# Side-chain substitutions in a minibinder for a putative pterin-4-alpha-carbinolamine dehydratase

The target is a putative pterin-4-alpha-carbinolamine dehydratase from Gammaproteobacteria.

Target sequence: MNTLINKQCRHYSEDESALNLSEIEQLREFTPEWQYNATENELVRVFHFSDFHQTIDFVNRLAEVVHVQDHHPQLHLSYNRCKVSFNTHTVRGITENDFICAARIDLLAA

Starting binder: MNYKMILEHRKNDKGEDVLVAKIYDEDDNLLQTQEKVVKYGDEFKVKFKGETIIFKFFPPPDPIIVDLPFN

Computed backbone of the complex, before any changes:
Amino acid sequence: MNTLINKQCRHYSEDESALNLSEIEQLREFTPEWQYNATENELVRVFHFSDFHQTIDFVNRLAEVVHVQDHHPQLHLSYNRCKVSFNTHTVRGITENDFICAARIDLLAA
Amino acid sequence: MNYKMILEHRKNDKGEDVLVAKIYDEDDNLLQTQEKVVKYGDEFKVKFKGETIIFKFFPPPDPIIVDLPFN
């Protein structure tokens, strides 16, 4: 059961700690298609579409999710794909916010 | 003919949110800049080579890279 989609992102202060690797791997069980890139310290998924119109439609739907949560990814779009990369810059790492948004964005692609 | 758009967000002198689309050619020459002051729910329409791309972003903190499929 994926409980992340029922949670809300919160503000982090600079004094708080990012998740450790064990915590990241536990949360990845709820978002198994997202990869942890340790070099860039990012949670990443690439979404695929049949054309540019569908890619832009996905990005515009994603924009509403991340606006409501006030937590924003890096995006790289091509005509039929969108790379979505999350981290939490305030703590220079991964937090539960990254996973909450990842789980909610997964629902857009379902 | 591989064009690239960088969609950016900034604040103007009045503290308003501005979306900025910069379009580059393959040699990284800036071809076009288009800006709009946006509020939640606004559309940012970027026109290039007879096509229109509509973004509903407000406000993205990180730049968005778009590989444009136009010739």

Every structure and binding outcome here is predicted by computation rather than measured.

## Candidate 1: I64L

Problem: How would I64L change the predicted interaction with the target?

Solution: It would weaken it greatly. In the starting design, our first baseline, binder Ile64 lies in strand 6 against target Leu75. With leucine, the binder has no reliable modelled placement. The two side chains are the same size but branch differently, so this position may depend on isoleucine's particular shape.

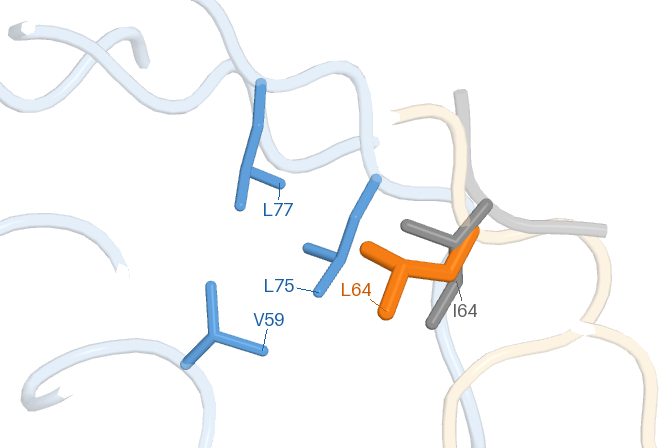
I64L near target Val59, Leu75 and Leu77, with the old side chain gray, the new one orange and target residues blue. Each close-up shows one of several predicted models, with close polar atoms joined by dashes; only those that persist from model to model count as bonds in the text.

## Candidate 2: F58L

Problem: Is F58L predicted to make the binder less effective at binding the target?

Solution: Yes, far less effective. The binder's loop residue Phe58 only grazes target His67, yet leucine leaves the complex without a dependable arrangement. So light a contact does not explain the loss, though an aromatic ring may help support the loop.

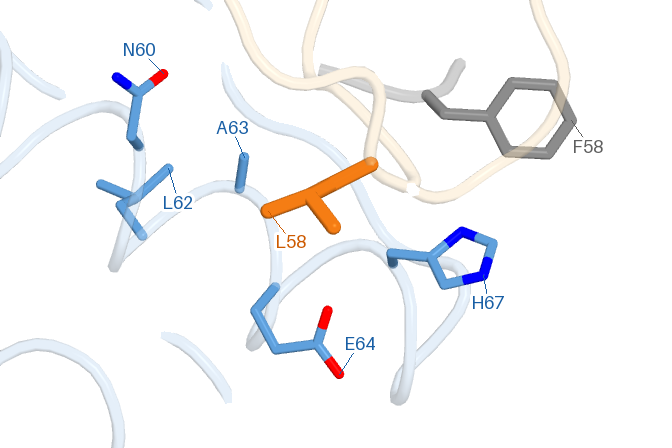
F58L, laid onto the earlier design's pose, near target Ala63, Glu64 and His67.

## Candidate 3: I54P/F58Y/D62N

Problem: Might the I54P/F58Y/D62N variant be expected to bind the target more poorly?

Solution: No; it should bind better. In binder strand 5, Pro54 keeps the backbone hydrogen bond to target Asn60 and adds packing against target Ile56. Binder Tyr58 rests on Ala63, Glu64 and His67 of the target's helix. The loop residue Asn62 stays against target Gln74 and bonds to the backbone of target Pro73, plausibly because its amide can donate a hydrogen bond where aspartate cannot.

Nearby, binder Pro59 gains target His67, while binder Phe57 leaves target Val59 and Ala63. No single substitution can take the credit, and all three enter the new baseline.

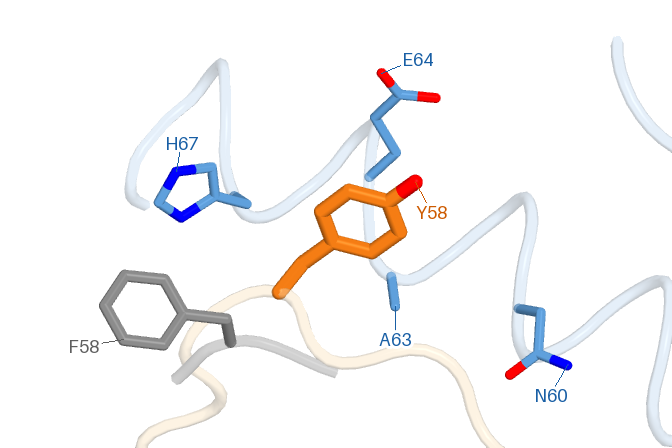
F58Y beside target Ala63, Glu64 and His67.

## Candidate 4: P63S

Problem: What would P63S do to the modelled interaction?

Solution: It would weaken it sharply. Proline and serine at this binder loop position both just brush target Leu75, although binder Pro54 loses its packing on target Ile56. Proline's ring restricts the backbone, so it may hold the loop in shape just before strand 6.

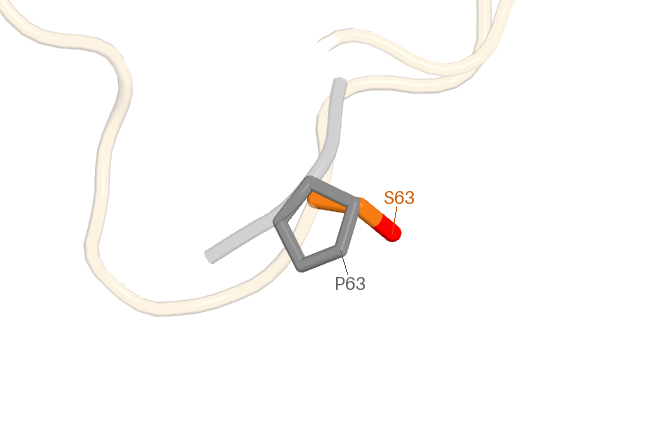
P63S, with no target residue close enough to be drawn.

## Candidate 5: P61G

Problem: Does P61G render the binder less effective in the prediction?

Solution: No; it is about equally effective. Binder Pro61 sits against the target's loop residue His72, which glycine scarcely reaches. Binder Pro60 gains a backbone hydrogen bond to that histidine, perhaps compensating. The baseline keeps Pro61.

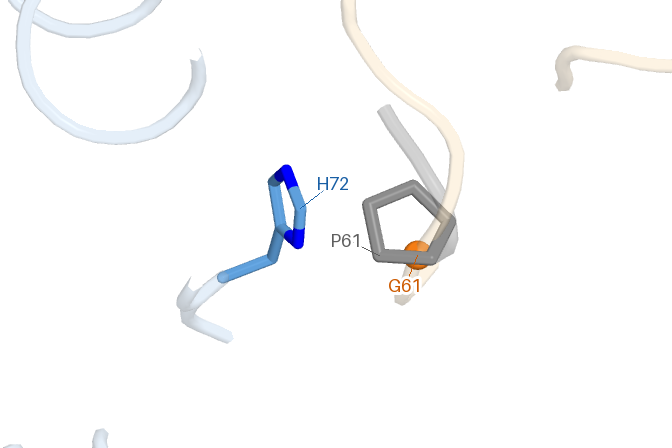
P61G beside target His72.

## Candidate 6: P63A

Problem: Should the P63A variant be expected to bind more poorly?

Solution: Yes, poorer binding is expected. Alanine skims target Gln74 as well as Leu75, but its neighbours' contacts shift. Binder Asn62 loses target Pro73 and Gln74, and binder Pro59 loses target His67, while binder Pro60 settles against target His72. With both serine and alanine faring worse, proline's rigidity seems the likely benefit.

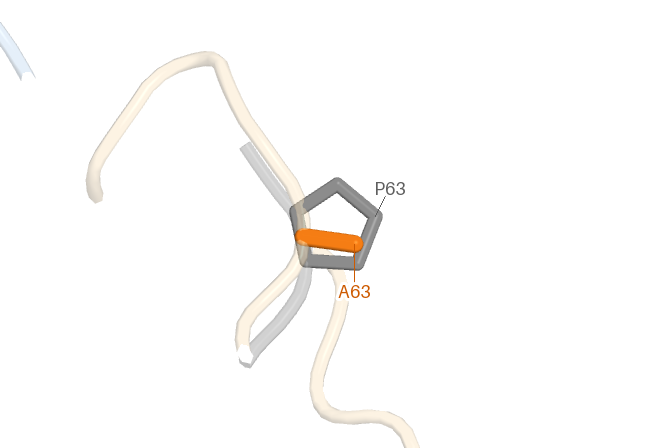
P63A, with no target residue near enough to show.

## Candidate 7: N62S/I65L/V66L

Problem: How would N62S/I65L/V66L alter predicted binding?

Solution: It would weaken it greatly. Binder Ser62 lies against target Pro73 and Leu75, without asparagine's hydrogen bond. The loop's contacts also rearrange: binder Pro59 and Pro60 gain backbone bonds to target His67 and His72, respectively, while binder Pro61 leaves that second histidine.

In strand 6, binder Leu65 preserves the backbone pairing with target Leu75 and Leu77 and the packing on His76. Binder Leu66 still meets target Phe52 and Leu77. Isoleucine and valine branch at the beta carbon and favor strands, so leucines may be less stabilizing, but the three effects cannot be separated.

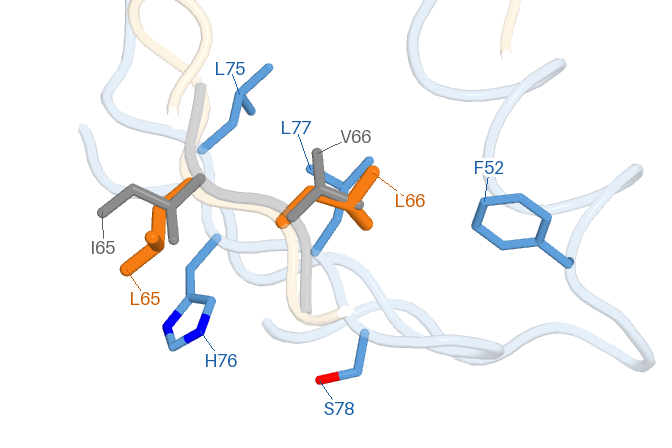
I65L and V66L beside target Phe52, Leu75, His76 and Leu77.

## Candidate 8: K56L

Problem: Is K56L predicted to leave the binder less effective?

Solution: Yes, less effective. Like lysine, leucine at this binder loop position lies against target Asn60 and bonds to it through the backbone. The contacts do not explain the decline; a flexible, charged side chain may simply suit this polar neighbour better.

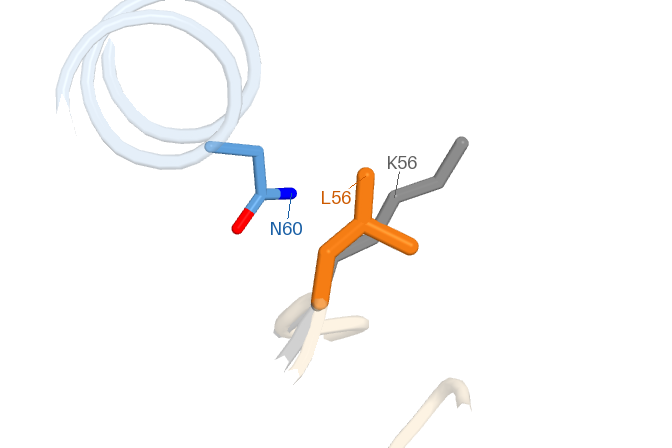
K56L beside target Asn60.

## Candidate 9: Y40E/F55M/P60G

Problem: Might Y40E/F55M/P60G be expected to bind the target more poorly?

Solution: No; binding should be similar. The binder's loop residue Glu40 retains tyrosine's contact with target His67 and adds a hydrogen bond to it. Met55, in strand 5, offers another hydrophobic surface to target Ile56, and binder Gly60 grazes target His72 as proline does. Binder Asn62 also gains a hydrogen bond to target Gln74. The extra bonds bring no clear net benefit, and the baseline stays.

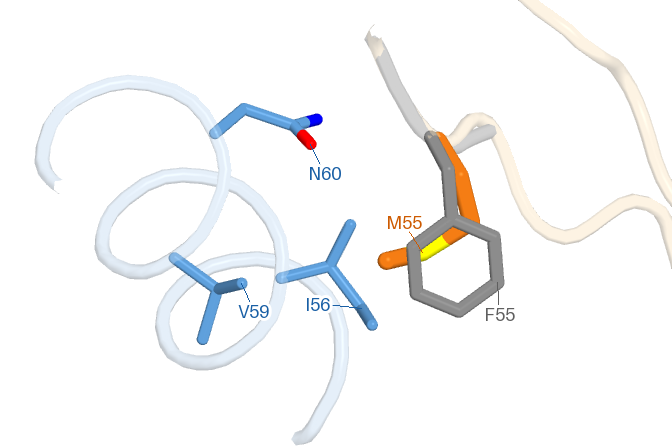
F55M near target Ile56, Val59 and Asn60.

## Candidate 10: Y58F/P61F/N62G

Problem: How would Y58F/P61F/N62G affect the modelled interaction?

Solution: It likely wouldn't change it. Binder Phe58 covers target Ala63, Glu64 and His67 just as tyrosine does, suggesting that the ring matters more than the hydroxyl. Binder Phe61 makes no lasting contact, and Gly62 trades target Pro73 and Gln74 for a backbone bond to His72. Binder Pro59 adds a backbone bond to target His67, and binder Pro60 meets target His72, perhaps offsetting the losses. None of these substitutions is kept.

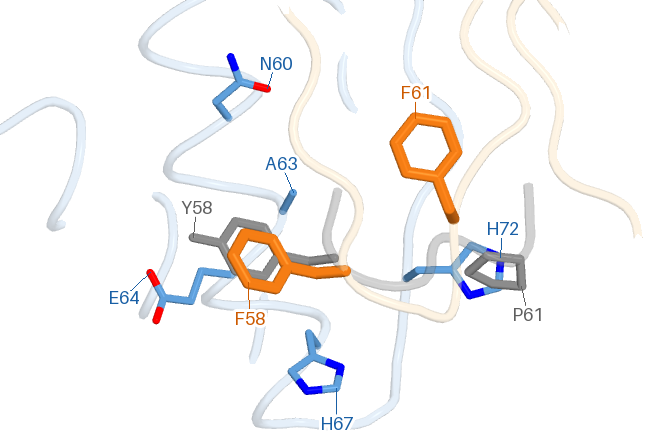
Y58F and P61F near target Ala63, Glu64, His67 and His72.

## Candidate 11: I53L

Problem: Does I53L make the binder less effective, according to the prediction?

Solution: No; it is about as effective. Either side chain in binder strand 5 nestles against target Phe52 and Ile56, and binder Leu68 now reaches that phenylalanine too. This hydrophobic patch appears to accept both shapes. The baseline retains Ile53.

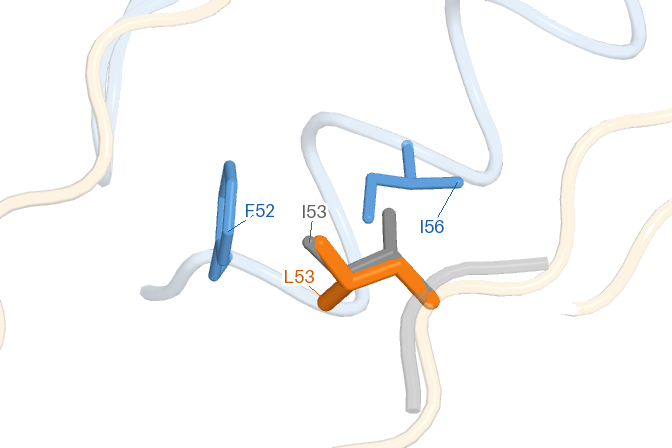
I53L beside target Phe52 and Ile56.

## Candidate 12: P54T

Problem: Would the P54T variant be expected to bind more poorly?

Solution: No; it should bind better. Binder Thr54 gives up proline's packing on target Ile56 but keeps the backbone bond to target Asn60. With no new contact to explain the gain, the cause may be internal: threonine suits a strand and restores the backbone NH that proline lacks. Thr54 joins the baseline.

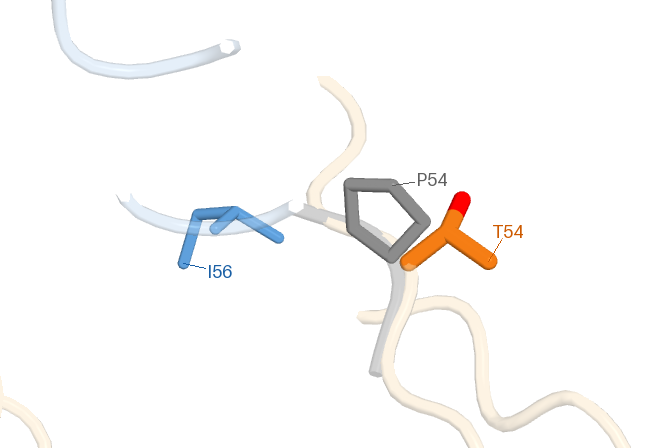
P54T near target Ile56.

## Candidate 13: P59K

Problem: How would P59K change the predicted interaction with the target?

Solution: It would strengthen it greatly. In the baseline, the binder's loop residue Pro59 lies against target His67 and bonds to it through the backbone; lysine merely brushes target His72. The gains appear elsewhere. Binder Phe57 returns to target Val59 and Ala63, and binder Tyr40 forms a hydrogen bond to target Glu64, while binder Tyr58 withdraws from target Ala63 and Glu64.

Removing proline's constraint may let the loop seat Phe57 on the hydrophobic face of the target's helix. Lys59 is carried into the baseline.

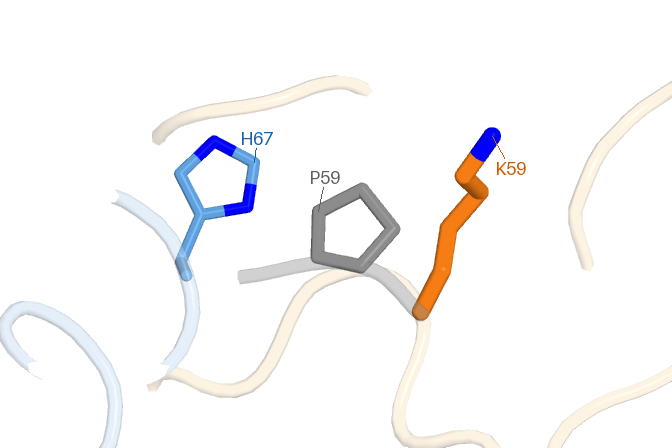
P59K near target His67.

## Candidate 14: P69I

Problem: Is P69I predicted to render the binder less effective?

Solution: Yes, much less effective. Binder Pro69, just beyond strand 6, fits against target Phe52 and Tyr79. With isoleucine, no trustworthy binding arrangement emerges. Proline's compact ring often packs well against aromatic rings, and hydrophobicity alone seems unable to replace it.

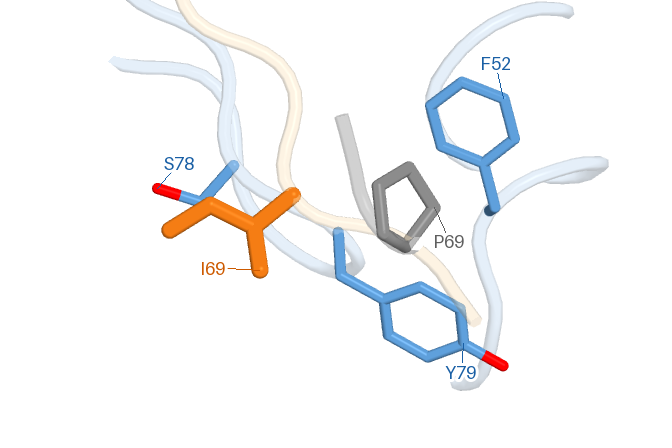
P69I near target Phe52, Ser78 and Tyr79.

## Candidate 15: F57E

Problem: Might the F57E variant be expected to bind more poorly?

Solution: Yes, far poorer binding is expected. The binder's loop residue Phe57 spans target Val59, Ala63 and Leu75, whereas glutamate hardly reaches Ala63. Binder Asn62 also loses its bond to target Pro73. A charged carboxylate is probably a poor match for this nonpolar surface between the target's helix and strand.

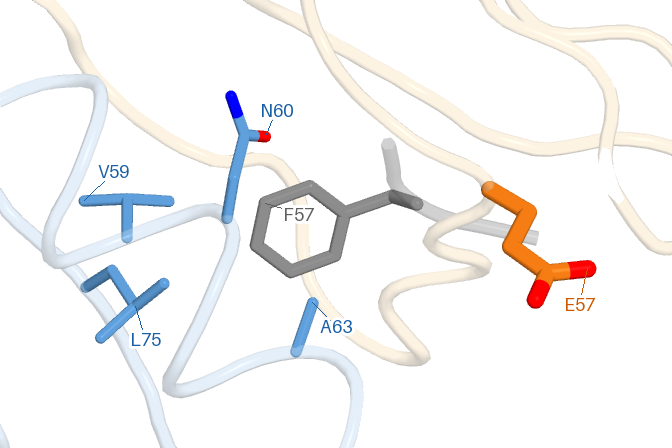
F57E near target Val59, Ala63 and Leu75.

## Candidate 16: K56W

Problem: What would K56W do to predicted binding?

Solution: It would weaken it. Binder Trp56 preserves both the backbone bond and the packing with target Asn60, so the contacts again offer no explanation. Leucine and tryptophan both fall short of lysine, suggesting that hydrophobic side chains suit this position less well.

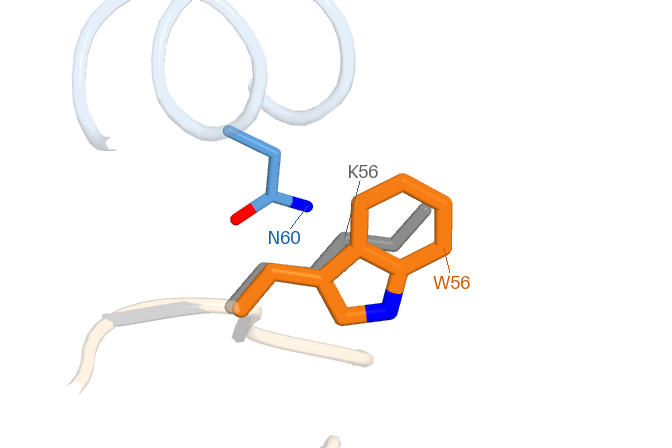
K56W beside target Asn60.

## Candidate 17: T54H/K59T/P69Y

Problem: Does T54H/K59T/P69Y render the binder less effective in the prediction?

Solution: Yes, far less effective. The substitutions replace binder residues that bond to target Asn60, graze His72 and rest on Phe52 and Tyr79, respectively, and the variant cannot be placed with confidence. Losing binder Pro69 is a plausible cause, given the isoleucine result, but the other two changes may contribute.

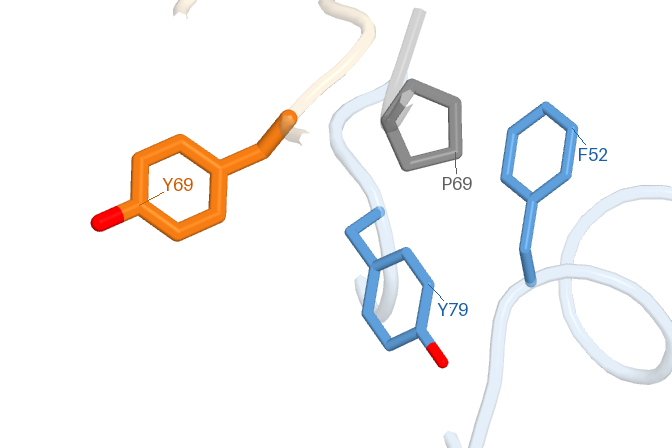
P69Y beside target Phe52 and Tyr79.

## Candidate 18: P61W/N62F/I64V

Problem: Should P61W/N62F/I64V be expected to bind the target more poorly?

Solution: Yes, much poorer binding is expected. Binder Phe62 exchanges asparagine's hydrogen bond for broad packing on target Leu62, Ala63, Val66, His72, Pro73 and Leu75. Binder Trp61 leaves target His72 and only skims Ala63, while binder Val64 still meets target Leu75.

The rearrangement seen with P59K largely reverses. Binder Phe57 loses target Val59 and Ala63, and binder Tyr40 loses its bond to target Glu64. Binder Tyr58 returns to target Ala63 and Glu64, and binder Lys59 makes a backbone bond to target His67. The new rings may displace more useful contacts, though no one substitution can be blamed.

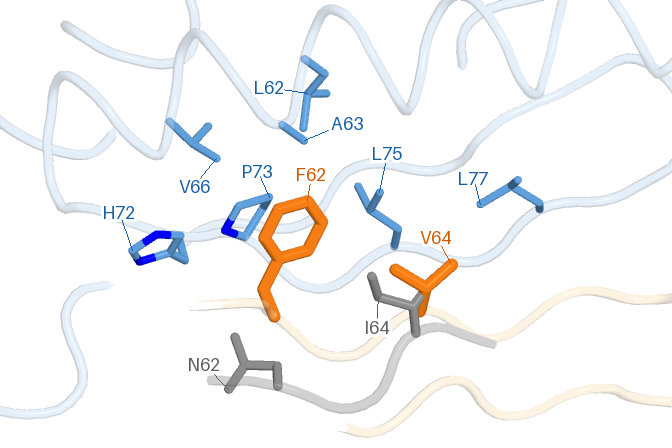
N62F and I64V near target Leu62, Ala63, Val66, His72, Pro73 and Leu75.

## Candidate 19: D13E/Y40F/P61G

Problem: How would D13E/Y40F/P61G change the modelled interaction?

Solution: It would weaken it. Neither aspartate nor glutamate at binder loop position 13 holds a contact with the target. Binder Phe40 stays against target His67 but lacks the hydroxyl to bond with target Glu64, and binder Gly61 scarcely reaches target His72. Since P61G alone makes little difference on an earlier baseline, the lost hydrogen bond is a reasonable but unproven cause.

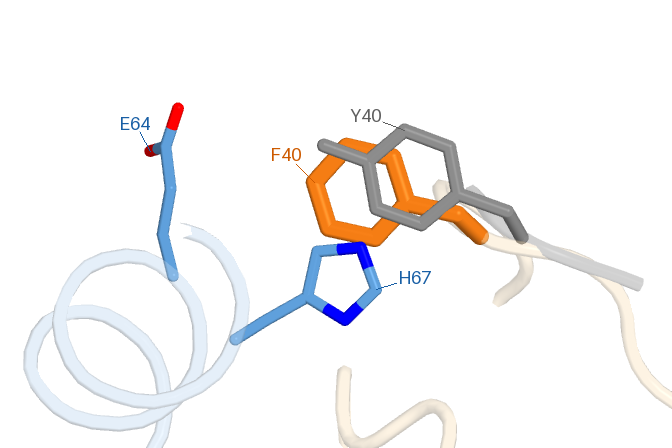
Y40F beside target Glu64 and His67.

## The resulting design

The best design overall is candidate 13, which differs from the start by I54T/F58Y/P59K/D62N. It is predicted to bind far better than the starting binder, with a confidently modelled interface.

Final binder: MNYKMILEHRKNDKGEDVLVAKIYDEDDNLLQTQEKVVKYGDEFKVKFKGETITFKFYKPPNPIIVDLPFN

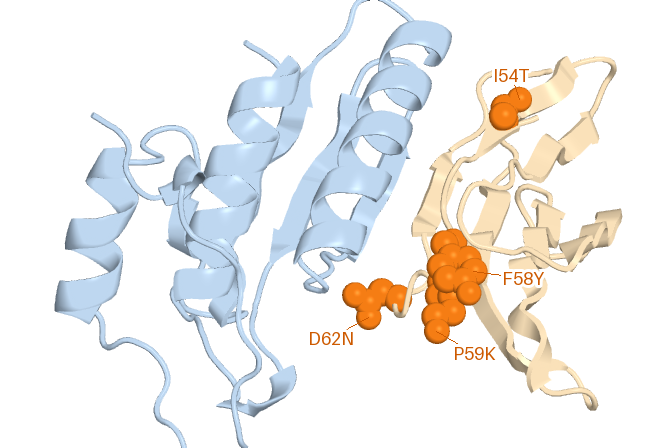
The whole final complex, with the target pale blue, the binder pale orange and side chains that differ from the start as orange spheres.

## What this target wants from a binder

The predictions favor a binder strand that pairs with the target's strand. Binder Ile65 and Asp67 make backbone bonds to target Leu75 and Leu77, and the aspartate also bonds to target His76 and Ser78. Alongside them, isoleucine is preferred to leucine at binder position 64, against target Leu75. Target Phe52 and Ile56 gather hydrophobic partners among binder residues 53, 55, 66, 69 and 70, with compact Pro69 also meeting target Tyr79.

Along the target's helix, the models favor binder Phe57 on the nonpolar patch, an aromatic ring at 58, and Tyr40 bonding to target Glu64. Binder Thr54 and Lys56 hold target Asn60 through their backbones. In the binder's loop, lysine is preferred to proline at 59, while proline is preferred at 63. Binder Asn62 offers a hydrogen bond to target Pro73, though its separate value is untested.

The predictions argue against glutamate at binder position 57, hydrophobic replacements at 56, leucine at 58 or 64, and replacing Pro63 or Pro69. Bulky rings at 61 and 62 together, or leucines at 65 and 66, are also suspect, although each pair appears only alongside another substitution.